The target surface covered by this nanobody is mostly helical: a stretch of helix early in the chain, the loop that follows it, and a longer helical region toward the C-terminus. It belongs to an HTH hxlR-type domain-containing protein from the Terrabacteria group, and the sequence used may be just one domain of that protein. All structures and binding changes described here came from a model's predictions of each variant's interface, and none was measured.

Target sequence: MSDPICPGSIERLLEILEGKWTLLLLRHLFNGVKRFGELRRALHPISPKTLTDRLRLLEEREIVTRTVYSEVPLHVEYQLTERGRRLEPIFIAMGVWVQSDASDPKNEPVSKSLSS

Starting nanobody (VHH): QVQLQESGGGLVQAGGSLRLSCAASGRSIGSYSSGWFRQAPGKEREFVAAVNRSNGSTYNADSVKGRFTISRDNAKNTVSLQMNSLKPEDTAVYYCAASEDLFSLVTGLAYWGQGTQVTVSS

Co-folded model of the target and the binder:
């Protein structure tokens, strides 16, 4: 049982960002609209059940919008809501922290794939 | 692969303004999240500002908020940094950078320009 949550408390944010896969999933959604298969490949070896559960949670929390297109075969897309996009500055700050904490990035100027 | 070239550096007095420009070639700058880093003598390279390719949102490091403005011009294939209220602490080599996504950019996994010197005198 959690303590009462005050306005602006960090606990509200933690409820959204809970879990290893949630942060990694959001990182990819900051780059635009995605299909389930794209996210699964990007987050390999995430299970389909785990990905589905994470996306459902983010949808319930109004961070992600799921859009179904009536096509054959069925076409489903995911994208961040405006509320979800407000998380991006936090991700940028984490990236800045990582860069400052690690050694100088100039020794590896070429873009690298960040894969798990 | 994208190539980046900075311009607009120079000497300026404290309180002054300077506009840096980064010209992209080989690829459209709109295909990347792009931005600026700087490195002062004896210090690590640090993030200054970025623009997200997917929605055009901009982000500034705390040290330059309210003073620097990043902008992107897809037609000219450039990303620019307007620097106002310059301080001696802003003295550094400024590097343009471009990456596939915003997180990769801010962590330094990017294509880099050669840099342009900015010197702010007291």
């Amino acid at each position: 049982m959690s303590d009462p949550i005050c306005p602006g408390s960090i606990e509200r944010l933690l409820e959204i960002l809970e879990g290893k896969w949630t942060l990694l999933l959001l990182r990819h959604l900051f780059n635009g609209v995605k299909r389930f298969g794209e996210l699964r490949r990007a987050l390999h070896p995430i299970s389909p059940k785990t990905l589905t559960d994470r996306l459902r949670l983010l949808e319930e929390r109004e961070i992600v919008t799921r859009t179904v297109y009536s096509e054959v075969p069925l076409h489903v897309e995911y994208q961040l809501t405006e509320r979800g996009r407000r998380l991006e500055p936090i991700f940028i700050a984490m990236g800045v922290w990582v860069q400052s904490d690690a050694s100088d990035p100039k020794n590896e100027p070429v873009s690298k794939s960040l894969s798990s | 692969q994208v190539q980046l070239q900075e311009s607009g550096g120079g000497l300026v007095q404290a309180g002054g303004s300077l506009r840096l420009s980064c010209a992209a070639s080989g690829r459209s700058i709109g295909s990347y999240s792009s931005g600026w880093f700087r490195q002062a003598p004896g210090k690590e390279r640090e993030f200054v500002a970025a623009v997200n390719r997917s929605n055009g949102s901009t982000y500034n490091a705390d040290s330059v908020k309210g003073r620097f403005t990043i902008s992107r011009d897809n037609a000219k294939n450039t990303v620019s940094l307007q620097m106002n209220s310059l301080k001696p602490e802003d003295t550094a080599v400024y590097y343009c950078a471009a990456s596939e996504d915003l997180f990769s950019l801010v962590t330094g996994l990017a294509y880099w320009g050669q840099g342009t010197q900015v010197t702010v005198s007291s």

Residues are numbered sequentially along each chain, so nanobody positions do not follow an antibody numbering scheme. Each variant was built on the current lead, the best design up to that point, and compared with it. The first lead was the starting nanobody, which the model could not place on the target with confidence.

## Variant 1: L102I/L109R/A110G

The CDR3 substitutions L102I/L109R/A110G left predicted affinity about the same. Together they moved a methyl branch, replaced a hydrophobic side chain with a charged one and made the backbone more flexible. The placement of the nanobody remained uncertain, so there were no contacts to interpret, and the starting design stayed the current lead.

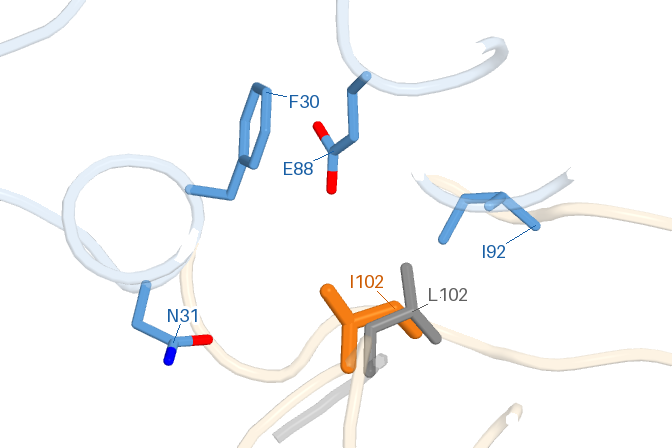
Close-up of L102I with target F30, N31, E88 and I92, showing the old side chain in gray, the new one in orange and the target's residues in blue. Only one of the repeated predictions is pictured each time, with dashes for its possible hydrogen bonds; a bond that most other predictions lack is treated as absent in the text.

## Variant 2: Y111V

With Y111V, at the end of CDR3, the modelled interface neither improved nor deteriorated appreciably. A large aromatic residue became a small branched one, but without a reliable binding mode it was unclear whether either reached the target. The substitution was not kept.

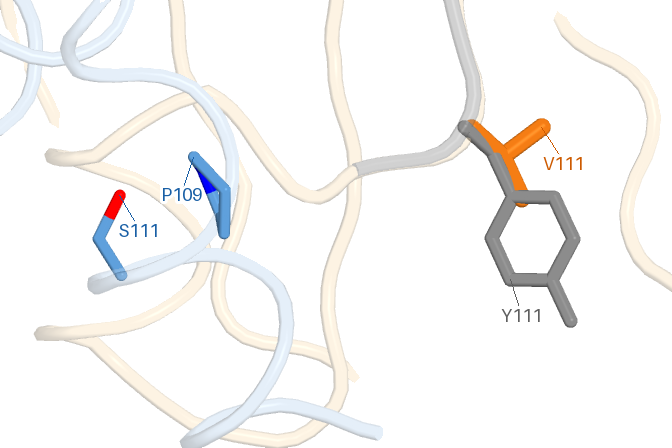
Close-up of Y111V with target P109 and S111.

## Variant 3: N52F

Predicted affinity fell with N52F in CDR2. Phenylalanine is bulkier than asparagine and has none of its side-chain hydrogen bonding. Either difference could have mattered, but neither design was docked convincingly enough to tell, and N52 stayed.

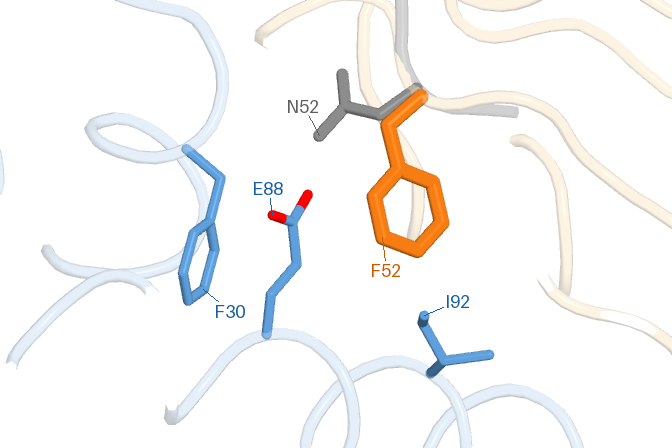
Close-up of N52F with target F30, E88 and I92.

## Variant 4: Y59R

Y59R, also in CDR2, was expected to reduce affinity. It exchanged an aromatic ring for a long, flexible, positively charged side chain. The complex was still too uncertain to explain the loss, and the current lead was unchanged.

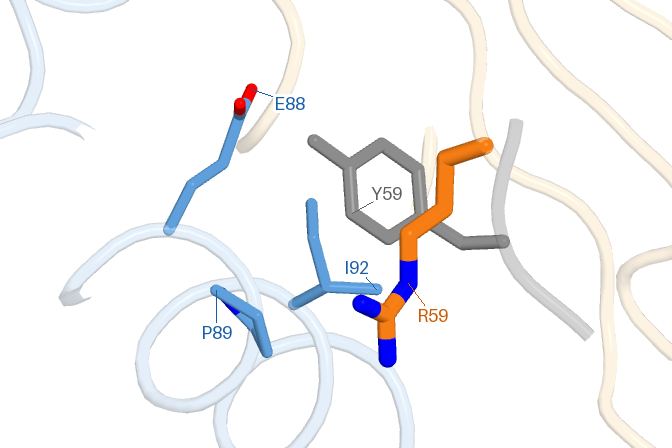
Close-up of Y59R with target E88, P89 and I92.

## Variant 5: S54T/D101E/L102F

When S54T/D101E/L102F was introduced across CDR2 and CDR3, the modelled interface deteriorated. All three substitutions enlarged a side chain while keeping its general character: hydroxyl, acid or hydrophobe. With no dependable structure, and the three made together, the loss could not be assigned to any one. All were discarded.

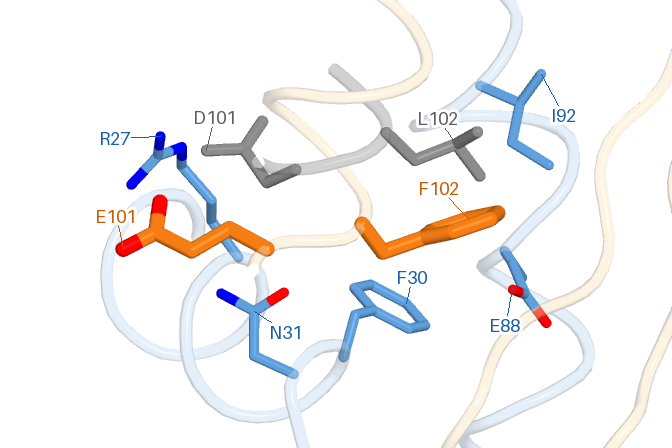
Close-up of L102F and D101E with target R27, F30, N31, E88 and I92.

## Variant 6: N52R/S104V/L109S

The combination N52R/S104V/L109S lowered predicted affinity and was dropped. It added a positive charge to CDR2, and in CDR3 made one polar position hydrophobic and one hydrophobic position polar. As with N52F, a variant lacking N52 fared worse, but the accompanying changes and an unresolved binding mode left the cause open.

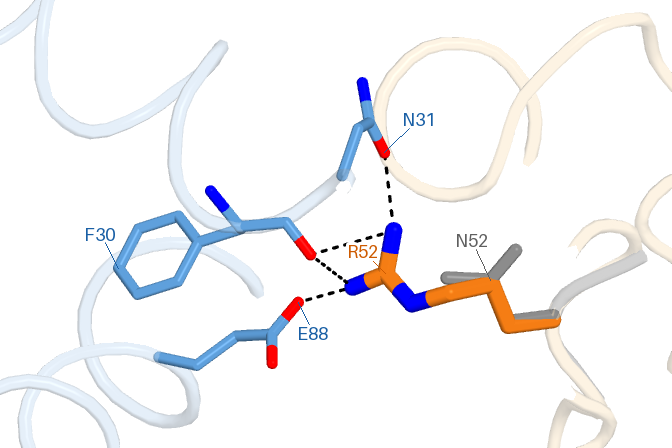
Close-up of N52R with target F30, N31 and E88, the old binder laid onto the new pose.

## Variant 7: Y59Q

Y59Q made little difference to predicted affinity and was not adopted. Neutral glutamine was thus tolerated where arginine had not been, which suggested that loss of the ring alone did not account for the Y59R result. The nanobody still had no trustworthy position against which to check that idea.

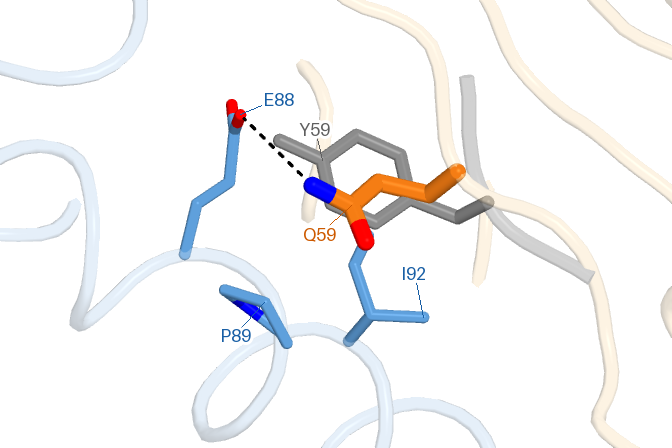
Close-up of Y59Q with target E88, P89 and I92.

## Variant 8: Y59W/T107S/A110L

The modelled interface deteriorated with Y59W/T107S/A110L. This variant enlarged the CDR2 aromatic residue, removed a methyl group at one CDR3 position and added bulk at another. No reliable contacts were available to separate their effects, and the starting design remained the current lead.

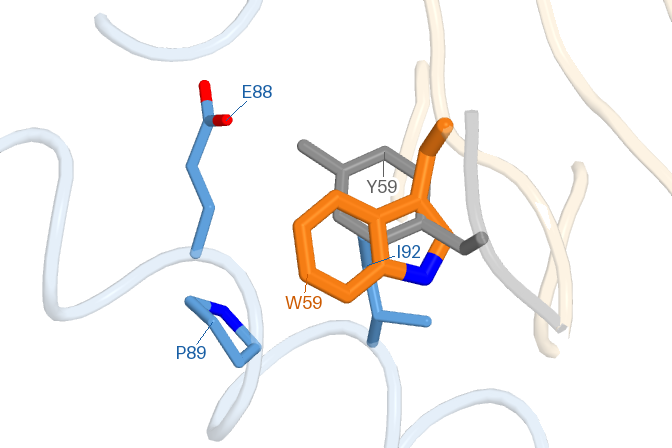
Close-up of Y59W with target E88, P89 and I92.

## Variant 9: N55S

N55S in CDR2 raised predicted affinity, and the variant became the current lead. The model now placed the nanobody with confidence, with S55 resting against target R85. The smaller side chain may have let CDR2 settle beside that arginine, although there was no firm earlier structure for comparison.

In this complex, CDR2 lay near target N31, R85 and E88. From CDR3, D101 and F103 met target R27, while L102, F103 and T107 lay along the helix bearing target I92 and G95.

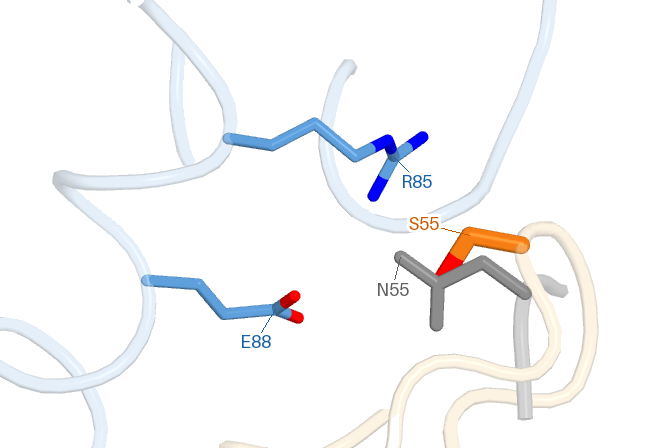
Close-up of N55S with target R85 and E88.

## Variant 10: S54K

At the neighboring CDR2 position, S54K was expected to reduce affinity. Lysine lay against target N31 just as serine had, but the backbone hydrogen bond from nanobody E100 to N31 disappeared. A long cationic side chain may have been awkward on a part of the target that already carries K34 and R85. The current lead kept S54.

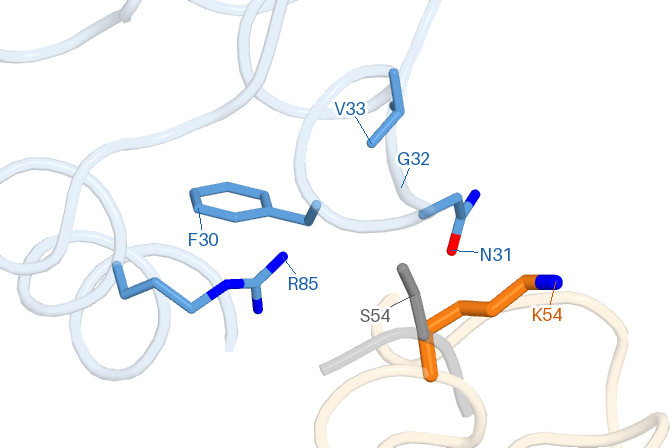
Close-up of S54K with target F30, N31, G32, V33 and R85.

## Variant 11: T107V

Predicted affinity was essentially unchanged by T107V in CDR3. Valine has nearly the shape of threonine, with a methyl in place of the hydroxyl, and it kept the contact with target G95 while also reaching V98. Elsewhere, nanobody S55 lost touch with target R85. The gain and loss may have offset each other, and the substitution was not carried forward.

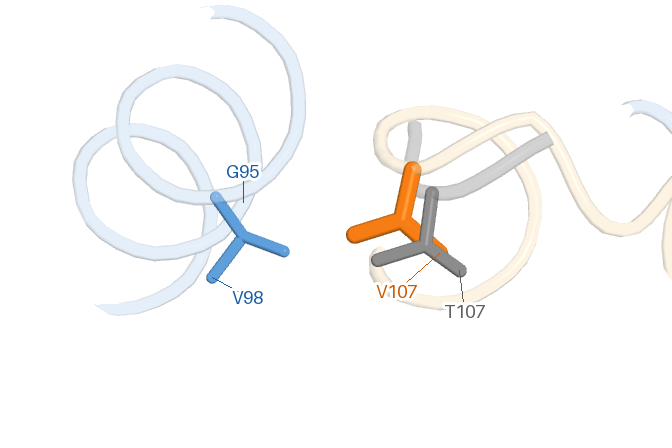
Close-up of T107V with target G95 and V98, the old binder laid onto the new pose.

## Variant 12: D101S

With D101S in CDR3, predicted affinity fell sharply. The aspartate had formed a salt bridge with target R27, which a short, uncharged serine could not reproduce, and the model no longer found a convincing placement for the nanobody. The charge pair therefore seemed to anchor the whole binding mode. D101 was retained.

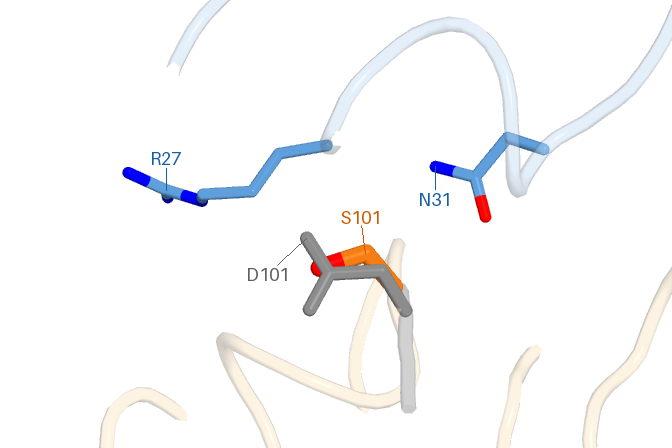
Close-up of D101S with target R27 and N31.

## Variant 13: S33T/L102T/F103L

S33T/L102T/F103L, spanning CDR1 and CDR3, caused the modelled interface to deteriorate. In the current lead, S33 only grazed target N31, L102 packed against target E88 and I92, and F103 lay on target R27 and G95. The variant had no well-defined binding mode and was set aside. Shrinking two adjacent hydrophobic side chains plausibly weakened the packing of CDR3, though the three substitutions were not tested separately.

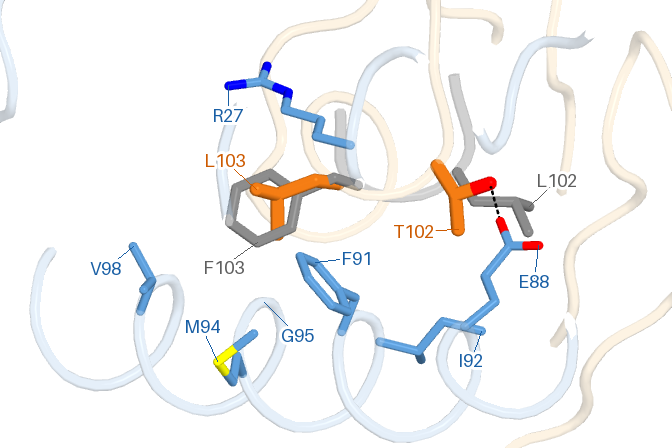
Close-up of F103L and L102T with target R27, E88, F91, I92, M94, G95 and V98.

## Variant 14: L102I

Made on its own, L102I left predicted affinity roughly where it was. The nanobody shifted, and isoleucine kept the packing against target I92, gave up that against E88, and hydrogen bonded to target N31 through its backbone. Nanobody S54 gained a hydrogen bond to the backbone of target G32, while the bond from the nanobody's E100 backbone to N31 was lost. The site apparently accepted either aliphatic isomer, and the current lead kept leucine.

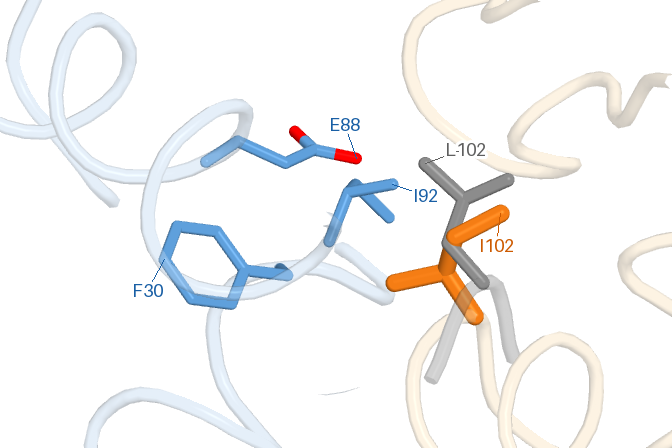
Close-up of L102I with target F30, E88 and I92.

## Variant 15: S54A/S55T/F103W

The modelled interface improved with S54A/S55T/F103W, and all three substitutions were carried forward. In CDR2, A54 kept serine's contact with target N31, and T55 only brushed target R85, where S55 had packed. Nanobody Y59 lost both its hydrogen bond and its packing with target E88.

In CDR3, W103 preserved the phenylalanine's contacts with target R27 and G95 and extended to F91, M94 and V98. A glycine in a helix leaves room among its neighbors, and a broad indole ring is well suited to covering such a hydrophobic hollow. That made tryptophan the likeliest source of the gain, although no variant isolated it.

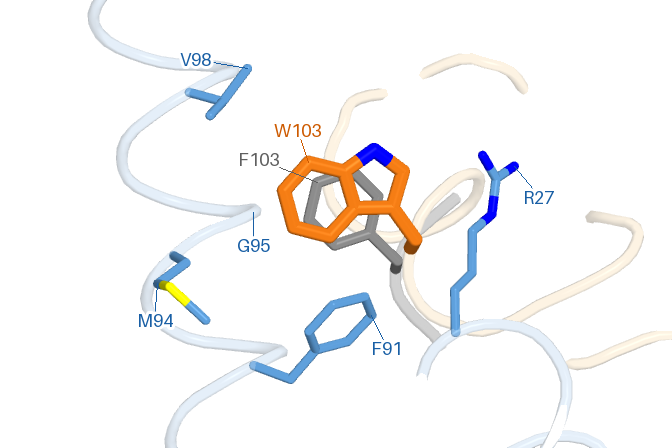
Close-up of F103W with target R27, F91, M94, G95 and V98.

## Variant 16: S33N

S33N in CDR1 produced a large rise in predicted affinity and gave a new current lead. Where serine had made only a glancing contact with target N31, the longer asparagine formed a hydrogen bond to it. Amides make good partners because each can both donate and accept.

The surrounding contacts rearranged too. Nanobody R53 switched its hydrogen bond from the side chain of N31 to its backbone, while A54 lost its packing on that residue and the nanobody's E100 backbone lost its bond to it. The framework also gained contacts, with E44 against target S103 and F47 against target I92. The benefit may therefore have come from better seating of the whole nanobody as well as from the new bond.

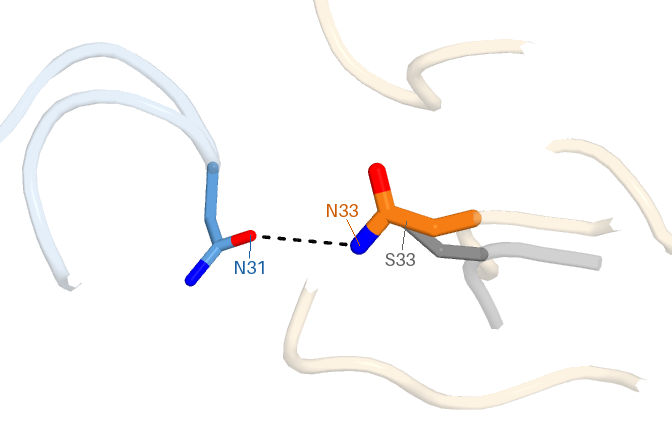
Close-up of S33N with target N31.

## Variant 17: D101Q

D101Q in CDR3 was expected to reduce affinity greatly. The aspartate had packed against target R27, formed a salt bridge with it and hydrogen bonded to target N31. Glutamine kept only the bond to N31. The nanobody shifted, losing the contact of its E44 with target S103 and the bond from its R53 to the N31 backbone. Both neutral replacements at this position had thus cost heavily, which pointed to the negative charge as the key feature. The substitution was rejected.

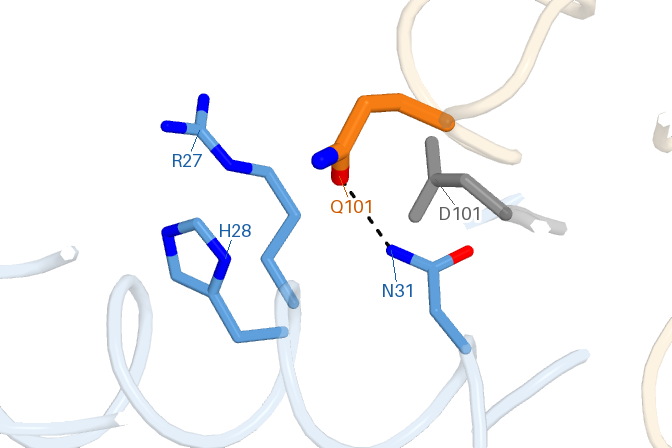
Close-up of D101Q with target R27, H28 and N31.

## The final design

The best design overall was variant 16, which differed from the start by S33N/S54A/N55T/F103W. Its modelled interface was far better than that of the starting nanobody and was predicted with confidence.

Final nanobody: QVQLQESGGGLVQAGGSLRLSCAASGRSIGSYNSGWFRQAPGKEREFVAAVNRATGSTYNADSVKGRFTISRDNAKNTVSLQMNSLKPEDTAVYYCAASEDLWSLVTGLAYWGQGTQVTVSS

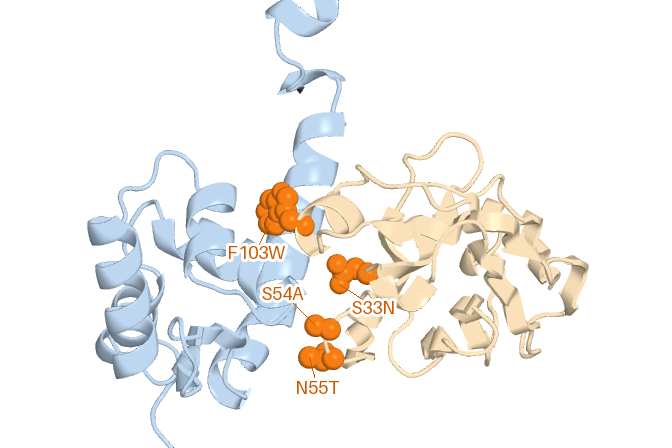
The whole final complex, with the target in pale blue, the nanobody in pale orange and the side chains that differ from the start as orange spheres.

## What this target wants from a binder

The predictions favored an acidic anchor beside a hydrogen-bond network. The single substitutions supported this best: aspartate at nanobody position 101 to pair with target R27, and asparagine at position 33 to bond with target N31. In the final model, N31 also bonded to the nanobody's D101, R53 and L102 backbone, while nanobody N52 bonded to target E88 and the backbone of F30.

They also favored hydrophobic cover along the helix from target P89 to Q99. That meant leucine or isoleucine at nanobody position 102 against I92 and, on less direct evidence, tryptophan at 103 over F91, M94, G95 and V98. The nanobody's F47, Y59, V106 and T107 completed this surface, and valine had served about as well as threonine at 107. Small residues at positions 54 and 55 suited the edge near target R85.

The predictions argued most strongly against neutralizing position 101. They also disfavored lysine at 54 and, more tentatively, bulky replacements for N52, arginine at 59 and smaller side chains at 102 and 103. Nanobody R53 already sat close to the like charge of target K34, a further reason to be wary of adding positive charge to CDR2.